The target was a bacterial DinB family protein.

Target sequence: MLTKDDLLQSLLAECDIAVHLFGKLPAGAMDYRPSENQRTTRELLQYLGFCGIGALSAMTDGNWDGYQAWAERLGKRSVDDFVSTMEEQKAALTEAFAQLTEDDMLRDATLPVGTVVSLERALMETALKWLVGYRMQLFLYAKAAGNDEIWTPDCWVGVSMPRDAAPAE

Starting minibinder sequence: MKLNKEELIALMDEFNEAFDALTEKRGGKESPFLRSMRESIGRMIDEDKLDDIDSQFLYDMIFMMKAAIQ

A model of the two together, with the target as the first chain:
Amino acid sequence: MLTKDDLLQSLLAECDIAVHLFGKLPAGAMDYRPSENQRTTRELLQYLGFCGIGALSAMTDGNWDGYQAWAERLGKRSVDDFVSTMEEQKAALTEAFAQLTEDDMLRDATLPVGTVVSLERALMETALKWLVGYRMQLFLYAKAAGNDEIWTPDCWVGVSMPRDAAPAE
Amino acid sequence: MKLNKEELIALMDEFNEAFDALTEKRGGKESPFLRSMRESIGRMIDEDKLDDIDSQFLYDMIFMMKAAIQ
């Protein structure tokens, strides 16, 4: 069975991978966007800075106000502060989980469109899903903006690893 | 995504339409999250706090509701 701590560690790991990928962004990447209707790299980093704790607050509180408060506190920061912003989000996630009991994790929560699930399921469907999806988006942005050297270890583990020499075609 | 006040009002009209349709599909049961979001964003528009509104999230939630209604 997935434990409360297992879910927390998954959320924290996504924050760490995002920080690693932030350090892999090439010069000039902050204004890159893949299309007019998508966030720029700058906007994506700002959203990553709070979306985990924002979603957790929304699901535990059952309303939008906590989400908006975190968006104001962490989501408006300069991207130069991304590393410290993510450390603050990780600390907030850790503190929030420390305040949740096992009973709380099994309590009913309401997903944004009204579906009722356990709180632990709601956190998987929002905070975790959002962090994973936007972390993958950041990986693709880094590549598209000019860093062709990052690959699977950067994306999924958050570490730099040398590739083998390119195979003959 | 940056929207002026008139564009935000139009987007909020779409939100309210989708919210009412979703609520009807759910037998009159409002989503507490979406109701709170509606109230808070409406207040921000009324108070001219437009820079506080996450327009992309508002847009995304409208289409999540429309998908859930189908």

All structures and binding effects here were computational predictions; nothing was measured experimentally.

## Ser31Ala/Tyr59Arg

Binder Ser31, in a loop, hydrogen-bonded to the backbone of target Pro112, while Tyr59 in helix 3 had no lasting contact. The variant ranked higher than the starting design and became the current lead. Ala31 and Leu34 now lay against target Val113, and Asp54 gained a salt bridge with target Arg39, though Arg59 made no stable contact. Better nonpolar packing may have helped, but neither mutation was tested alone.

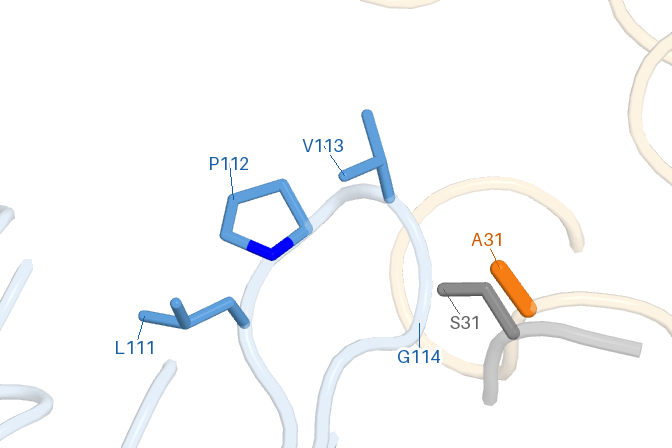
Ser31Ala beside target Pro112 and Val113, with the old side chain gray, the new one orange and target residues blue. The close-ups each come from a single predicted structure, whose polar contacts are dashed; the text counts only contacts that most of the models share.

## Phe33Leu/Asp60Leu

Phe33, in binder helix 2, sat among target Ala58, Asn63, Trp64 and Pro112; Asp60 grazed target Tyr134. This variant ranked far lower than the current lead. It could not be placed reliably on the target, so contacts could not show which mutation was responsible.

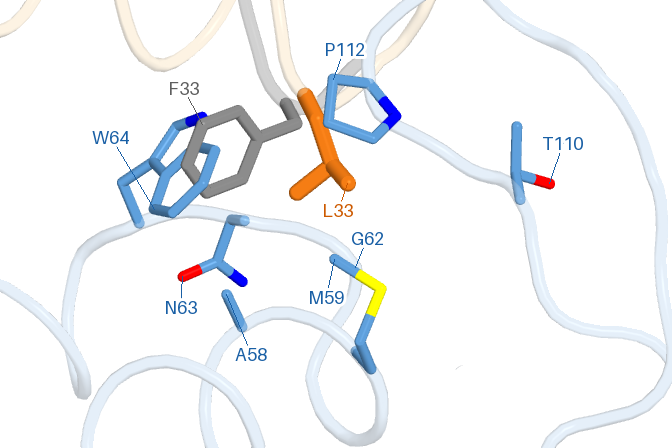
Phe33Leu with target Ala58, Asn63, Trp64 and Pro112.

## Leu22Gln/Phe33Tyr

Leu22, in binder helix 1, covered target Val113, and Phe33 lay between target Trp64 and Pro112. Predicted affinity was much lower, with no dependable binding arrangement. Both mutations added polar groups at largely nonpolar contacts, where shedding water may have been costly.

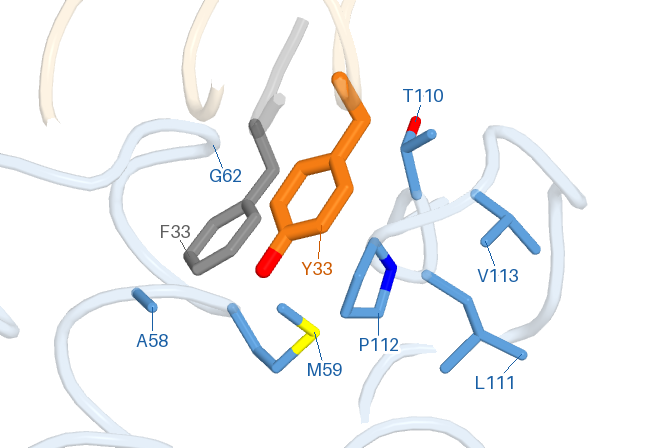
Phe33Tyr laid onto the earlier design's pose, near target Ala58, Pro112 and Val113.

## Phe33Tyr/Ile41Val

Binder Phe33 and Ile41, both in helix 2, touched target Trp64. The pair was predicted to bind more weakly. Tyr33 kept the phenylalanine's partners, while the shorter Val41 lost its contact; either the added hydroxyl or the lost packing could have mattered. Because tyrosine could be accommodated here, Leu22Gln looked the likelier cause of the previous variant's larger drop.

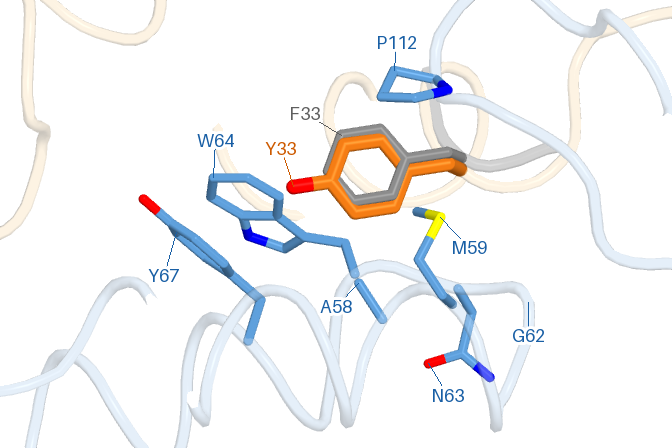
Phe33Tyr with target Ala58, Asn63, Trp64 and Pro112.

## Met1Val/Phe57Trp

The backbone of binder Met1 hydrogen-bonded to target Glu43, and Phe57 in helix 3 rested against target Tyr67 and Trp130. The variant ranked lower. Val1 only brushed target Glu36. Trp57 kept both partners and added target Trp64, but Ala31 lost target Val113, suggesting that the larger ring may have shifted the binder.

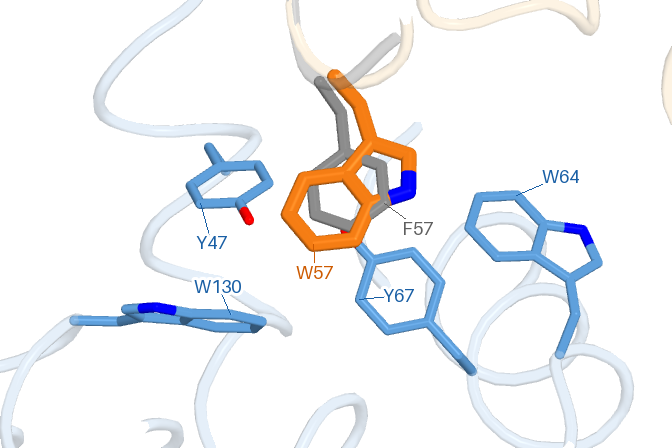
Phe57Trp among target Trp64, Tyr67 and Trp130.

## Leu22Glu/Phe33Ser

Binder Leu22 touched target Val113, and Phe33 filled the space by target Trp64 and Pro112. Binding was predicted to be much weaker, and no trustworthy complex emerged. A charge beside valine and a small polar group in place of the ring probably stripped away hydrophobic packing.

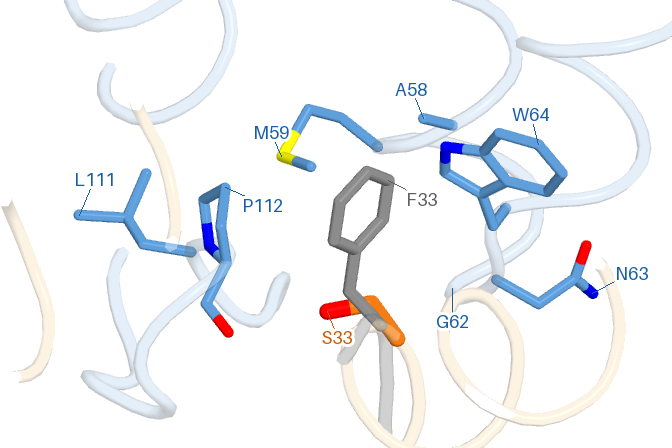
Phe33Ser laid onto the earlier design's pose, near target Ala58, Trp64 and Pro112.

## Pro32Arg/Leu34Phe

Early in binder helix 2, Pro32 lightly touched target Gly62 and Thr110, and Leu34 lay against target Pro112 and Val113. The variant ranked far lower, and its placement was uncertain. The larger side chains may have crowded this close approach, or the helix may have lost a useful starting proline.

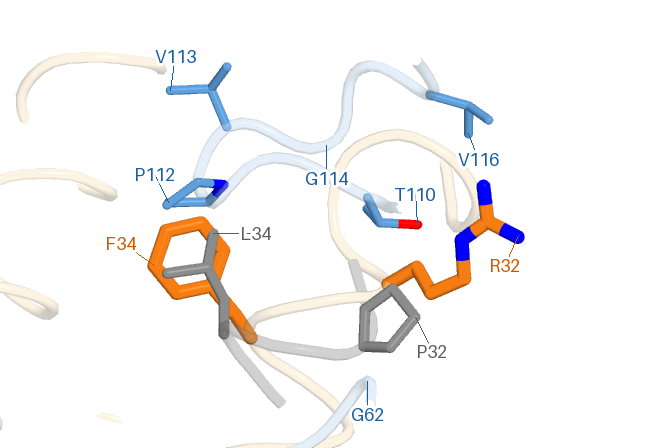
Leu34Phe and Pro32Arg near target Gly62, Thr110, Pro112 and Val113.

## Met37Ala/Asp60Gly

Binder Met37, in helix 2, leaned on target Trp64, while Asp60 just reached target Tyr134. Predicted affinity was lower. Ala37 still touched Trp64, and Gly60 had no lasting partner. Gains by Gln56, with the target Asn37 backbone, and Phe57, with Trp64, did not compensate. Alanine probably covered less of the tryptophan, and glycine may have loosened helix 3.

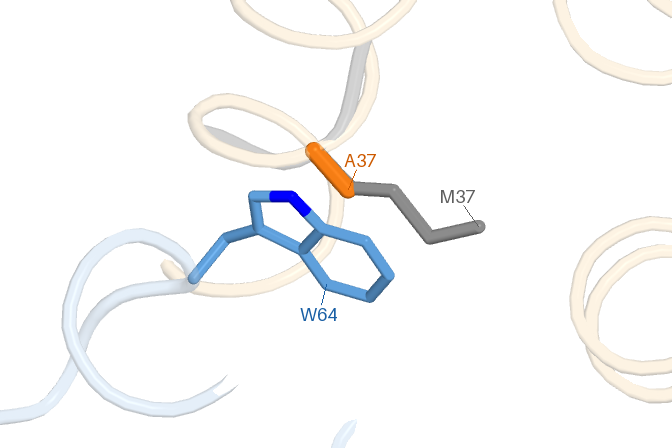
Met37Ala beside target Trp64.

## Gln56Phe/Met64Glu

In binder helix 3, Gln56 lay against target Arg39, and Met64 skimmed target Val113. This variant was predicted to bind much more tightly and became the current lead. Phe56 contacted both target Gln38 and Arg39, while Glu64 stayed peripheral. Arg59 gained a hydrogen bond to the target Asn37 backbone, and Ser36 lost target Asn63. An aromatic face suits arginine's flat, charged end, making Phe56 a plausible contributor, though its effect was not isolated.

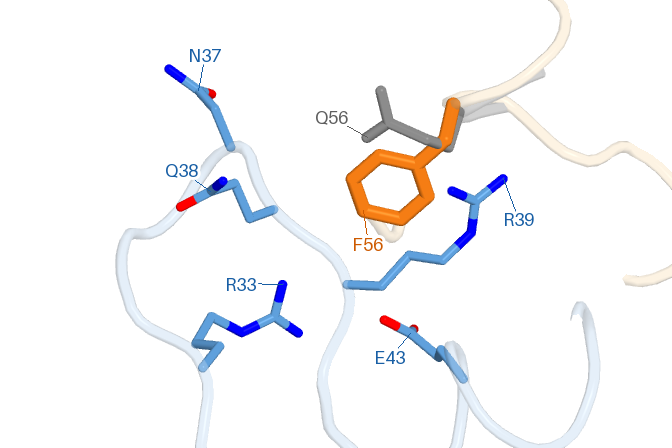
Gln56Phe by target Asn37, Gln38 and Arg39.

## Phe57Arg/Arg59Tyr

Binder Phe57 touched target Tyr67 and Trp130, and Arg59 bonded to the target Asn37 backbone. The variant ranked far below the current lead. Arg57 reached target Trp64 and Trp130 but not Tyr67, Tyr59 lost the hydrogen bond, and Ser36 regained target Asn63. Burying a charge in this aromatic patch likely added to the cost of the missing bond.

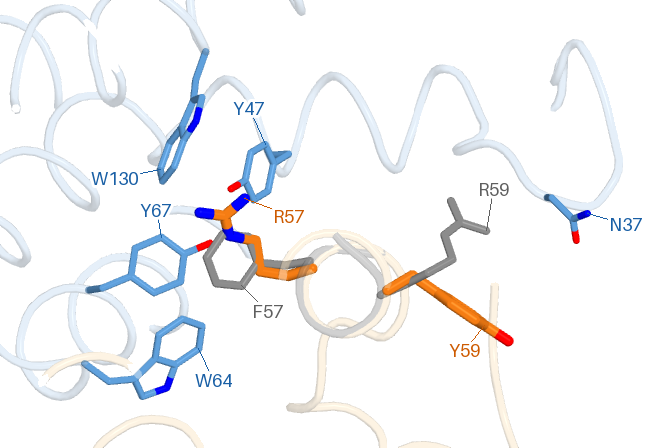
Phe57Arg and Arg59Tyr with target Asn37, Trp64, Tyr67 and Trp130.

## Met37Ala/Asp54Asn

Binder Met37 contacted target Trp64, and Asp54, in the loop before helix 3, formed a salt bridge with target Arg39. Weaker binding was predicted. Ala37 kept its contact, but neutral Asn54 only grazed target Arg39 and Tyr47. Phe33 added target Tyr67, and Phe57 traded target Trp130 for Trp64. Losing the charge pair was a likely cost, although Met37Ala had already appeared in a lower-ranked variant.

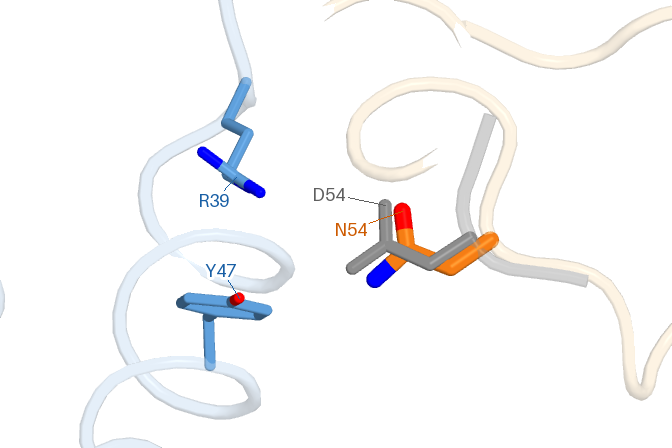
Asp54Asn near target Arg39 and Tyr47.

## Met1Phe/Arg59Met

Binder Met1 had no persistent contact in the current lead, whereas Arg59 bonded to the target Asn37 backbone. This pair ranked lower. Phe1 made only glancing contact with target Glu36, Asn37 and Glu43. Methionine has no side-chain donor to replace arginine's, which may explain the decline.

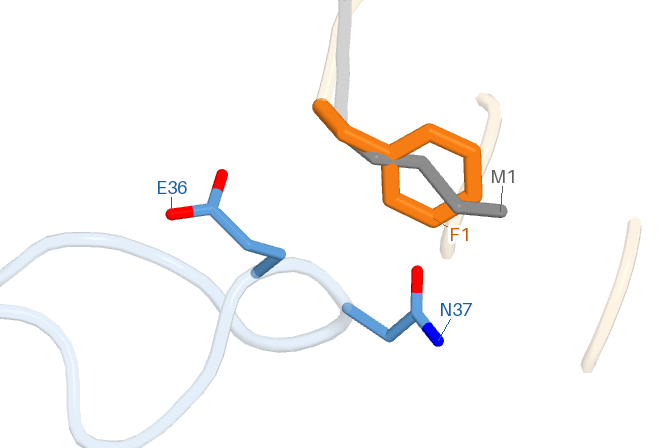
Met1Phe near target Glu36 and Asn37.

## Leu34Lys/Met61Tyr

Binder Leu34 covered target Pro112 and Val113, and Met61 in helix 3 touched Pro112 lightly. Predicted affinity fell sharply, and the model found no reliable placement. A charge and a bulky ring may each have been a poor fit for this nonpolar patch.

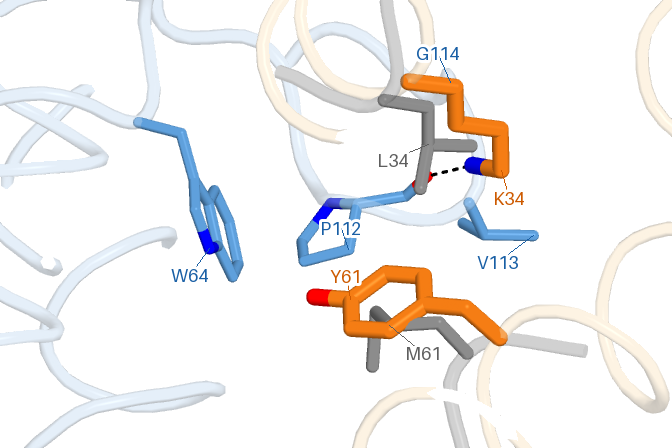
Leu34Lys and Met61Tyr around target Trp64, Pro112 and Val113.

## Phe57Leu/Met61Leu

Binder Phe57 spanned target Tyr67 and Trp130, with Met61 at the edge of target Pro112. The variant was predicted to bind more weakly. Leu57 kept Tyr67 but lost Trp130, Leu61 remained marginal, and Ser36 regained target Asn63. Leucine was probably too small to replace the ring at 57.

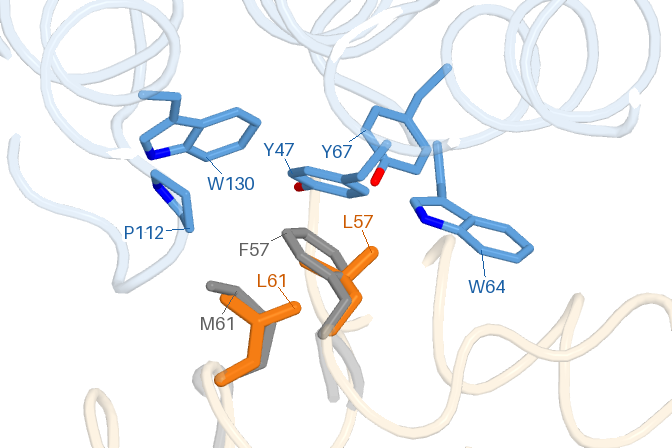
Phe57Leu and Met61Leu with target Tyr67, Pro112 and Trp130.

## Ser36His/Phe56Leu

Ser36, in binder helix 2, hydrogen-bonded to the target Trp64 backbone, and Phe56 lay across target Gln38 and Arg39. The result ranked far lower. His36 touched target Asn63, Trp64 and Asp65, bonding to Asp65 instead. Leu56 kept only Arg39, whose salt bridge moved from binder Asp54 to Asp60. The new contacts apparently could not replace the ring and the backbone bond.

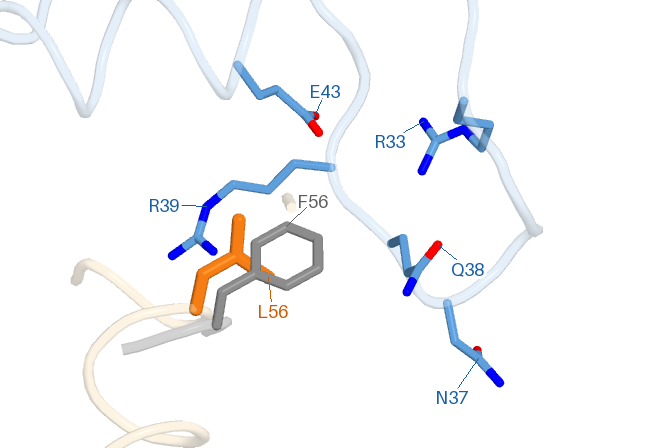
Phe56Leu by target Gln38 and Arg39.

## Phe33Leu/Leu34Met

Binder Phe33 sat among target Ala58, Asn63, Trp64 and Pro112, and Leu34 touched Pro112 and Val113. Predicted affinity was higher, and this variant became the current lead. Leu33 exchanged Ala58 for target Gly62 and added a hydrogen bond from its backbone to Trp64; Met34 kept only Pro112. Ser36 regained Asn63 and Phe57 gained Trp64, while Ser40, Ile41 and Met44 left Trp64.

Helix 2 may have settled into a better fit. Leucine was evidently acceptable at 33 here, which cast suspicion on Asp60Leu in the earlier pairing, although the surrounding sequence differed.

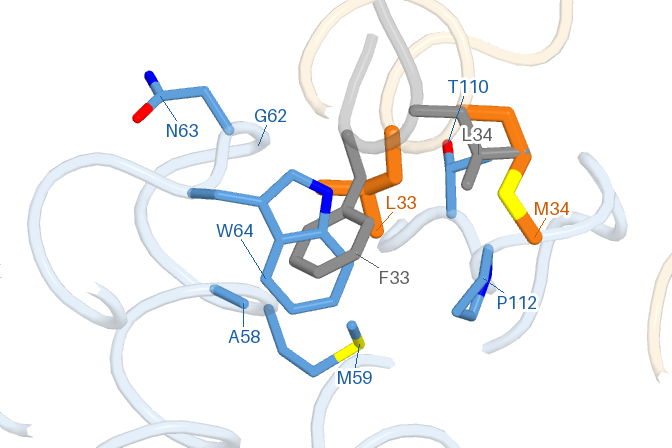
Phe33Leu and Leu34Met with target Gly62, Asn63, Trp64 and Pro112.

## Leu33Asn/Met65Leu

Binder Leu33 nestled among target Gly62, Asn63, Trp64 and Pro112, while Met65 in helix 3 brushed target Val113. The variant was predicted to bind far more weakly. Asn33 bonded to the backbones of target Asn63 and Thr110 but lost the packing, Met61 lost Pro112, and Leu65 stayed marginal. Hydrogen bonds seemed a poor substitute for nonpolar bulk here.

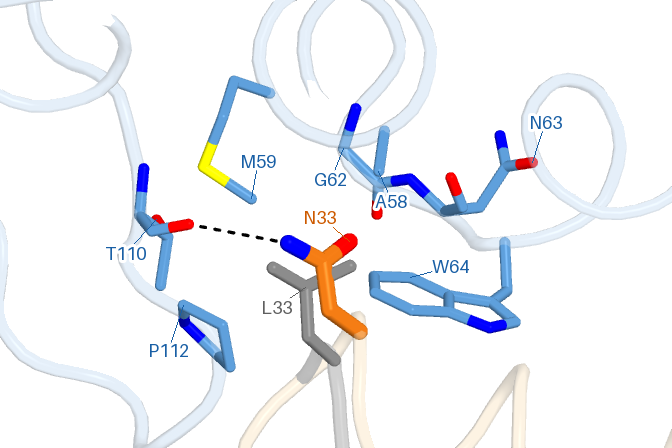
Leu33Asn with target Asn63, Trp64, Thr110 and Pro112.

## Ala31Val/Ala68Leu

Binder Ala31 and Ala68, the latter near the end of helix 3, both touched target Val113. The variant ranked lower. Leu68 kept that contact and Val31 moved to target Gly114, but Leu22 lost Val113, and Arg26 lost its packing and hydrogen bond with Gly114. The added bulk probably pushed helix 1 away.

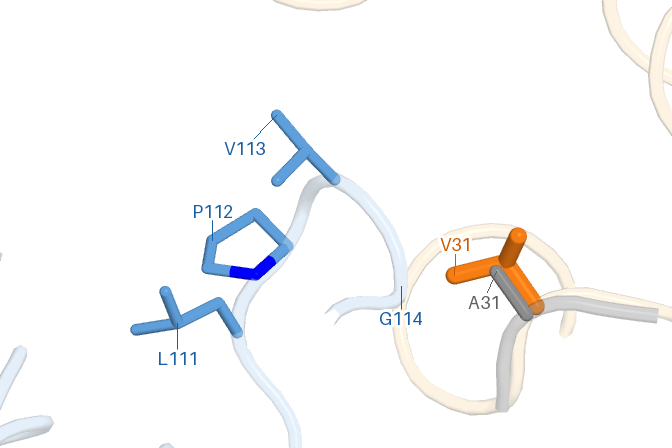
Ala31Val beside target Pro112, Val113 and Gly114.

## Leu33Ile/Glu64Pro

Binder Leu33 combined nonpolar packing with a backbone hydrogen bond to target Trp64, and Glu64 skimmed target Val113. Predicted affinity was far lower. Ile33 kept the same neighbors but lost the bond, Pro64 remained peripheral, and Phe57 added target Tyr47. Proline probably disrupted helix 3, though isoleucine's different branching may also have mattered.

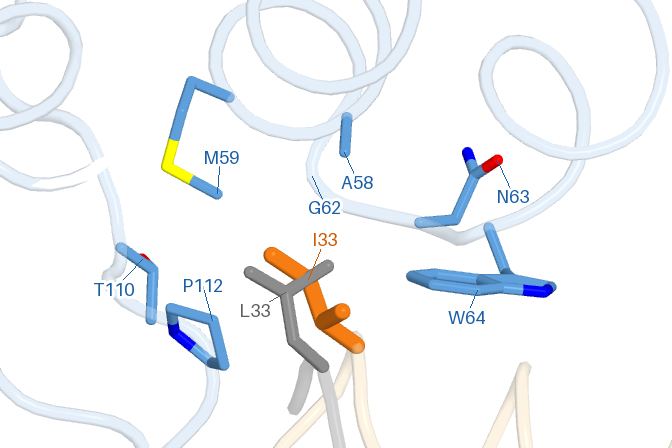
Leu33Ile with target Gly62, Asn63, Trp64 and Pro112.

## Final design and interface preferences

The best design carried Ser31Ala/Phe33Leu/Leu34Met/Gln56Phe/Tyr59Arg/Met64Glu. It ranked far higher than the start, with a confidently predicted interface.

Final sequence: MKLNKEELIALMDEFNEAFDALTEKRGGKEAPLMRSMRESIGRMIDEDKLDDIDSFFLRDMIFEMKAAIQ

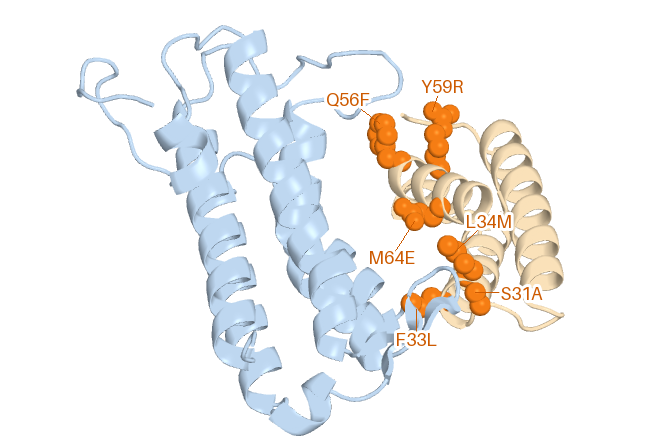
The final complex, with the target pale blue, the binder pale orange and side chains that differ from the start as orange spheres.

Because mutations came in pairs, preferences at single positions remained inferences. The predictions favored nonpolar coverage of target Trp64, Pro112 and Val113. That meant leucine or phenylalanine at binder position 33, leucine at 22, and flexible hydrophobic side chains such as methionine at 34, 37 and 61. Small alanines at 31 and 68 seemed to leave room for Arg26 to bond to the target Gly114 backbone.

In helix 3, the predictions favored phenylalanine at 56, against target Gln38 and Arg39, and at 57, among target Trp64, Tyr67 and Trp130. Polar support came from Asp54 paired with target Arg39 and Ser36 bonded to the target Trp64 backbone. Arginine was also preferred at 59, although its bond to target Asn37 was not among the final design's firm contacts.

The changes to avoid, by these predictions, were polar or charged residues at 22, 33, 34 and 57, extra bulk around target Pro112 and Val113, loss of the ring at 56 or 57, and proline or glycine within helix 3.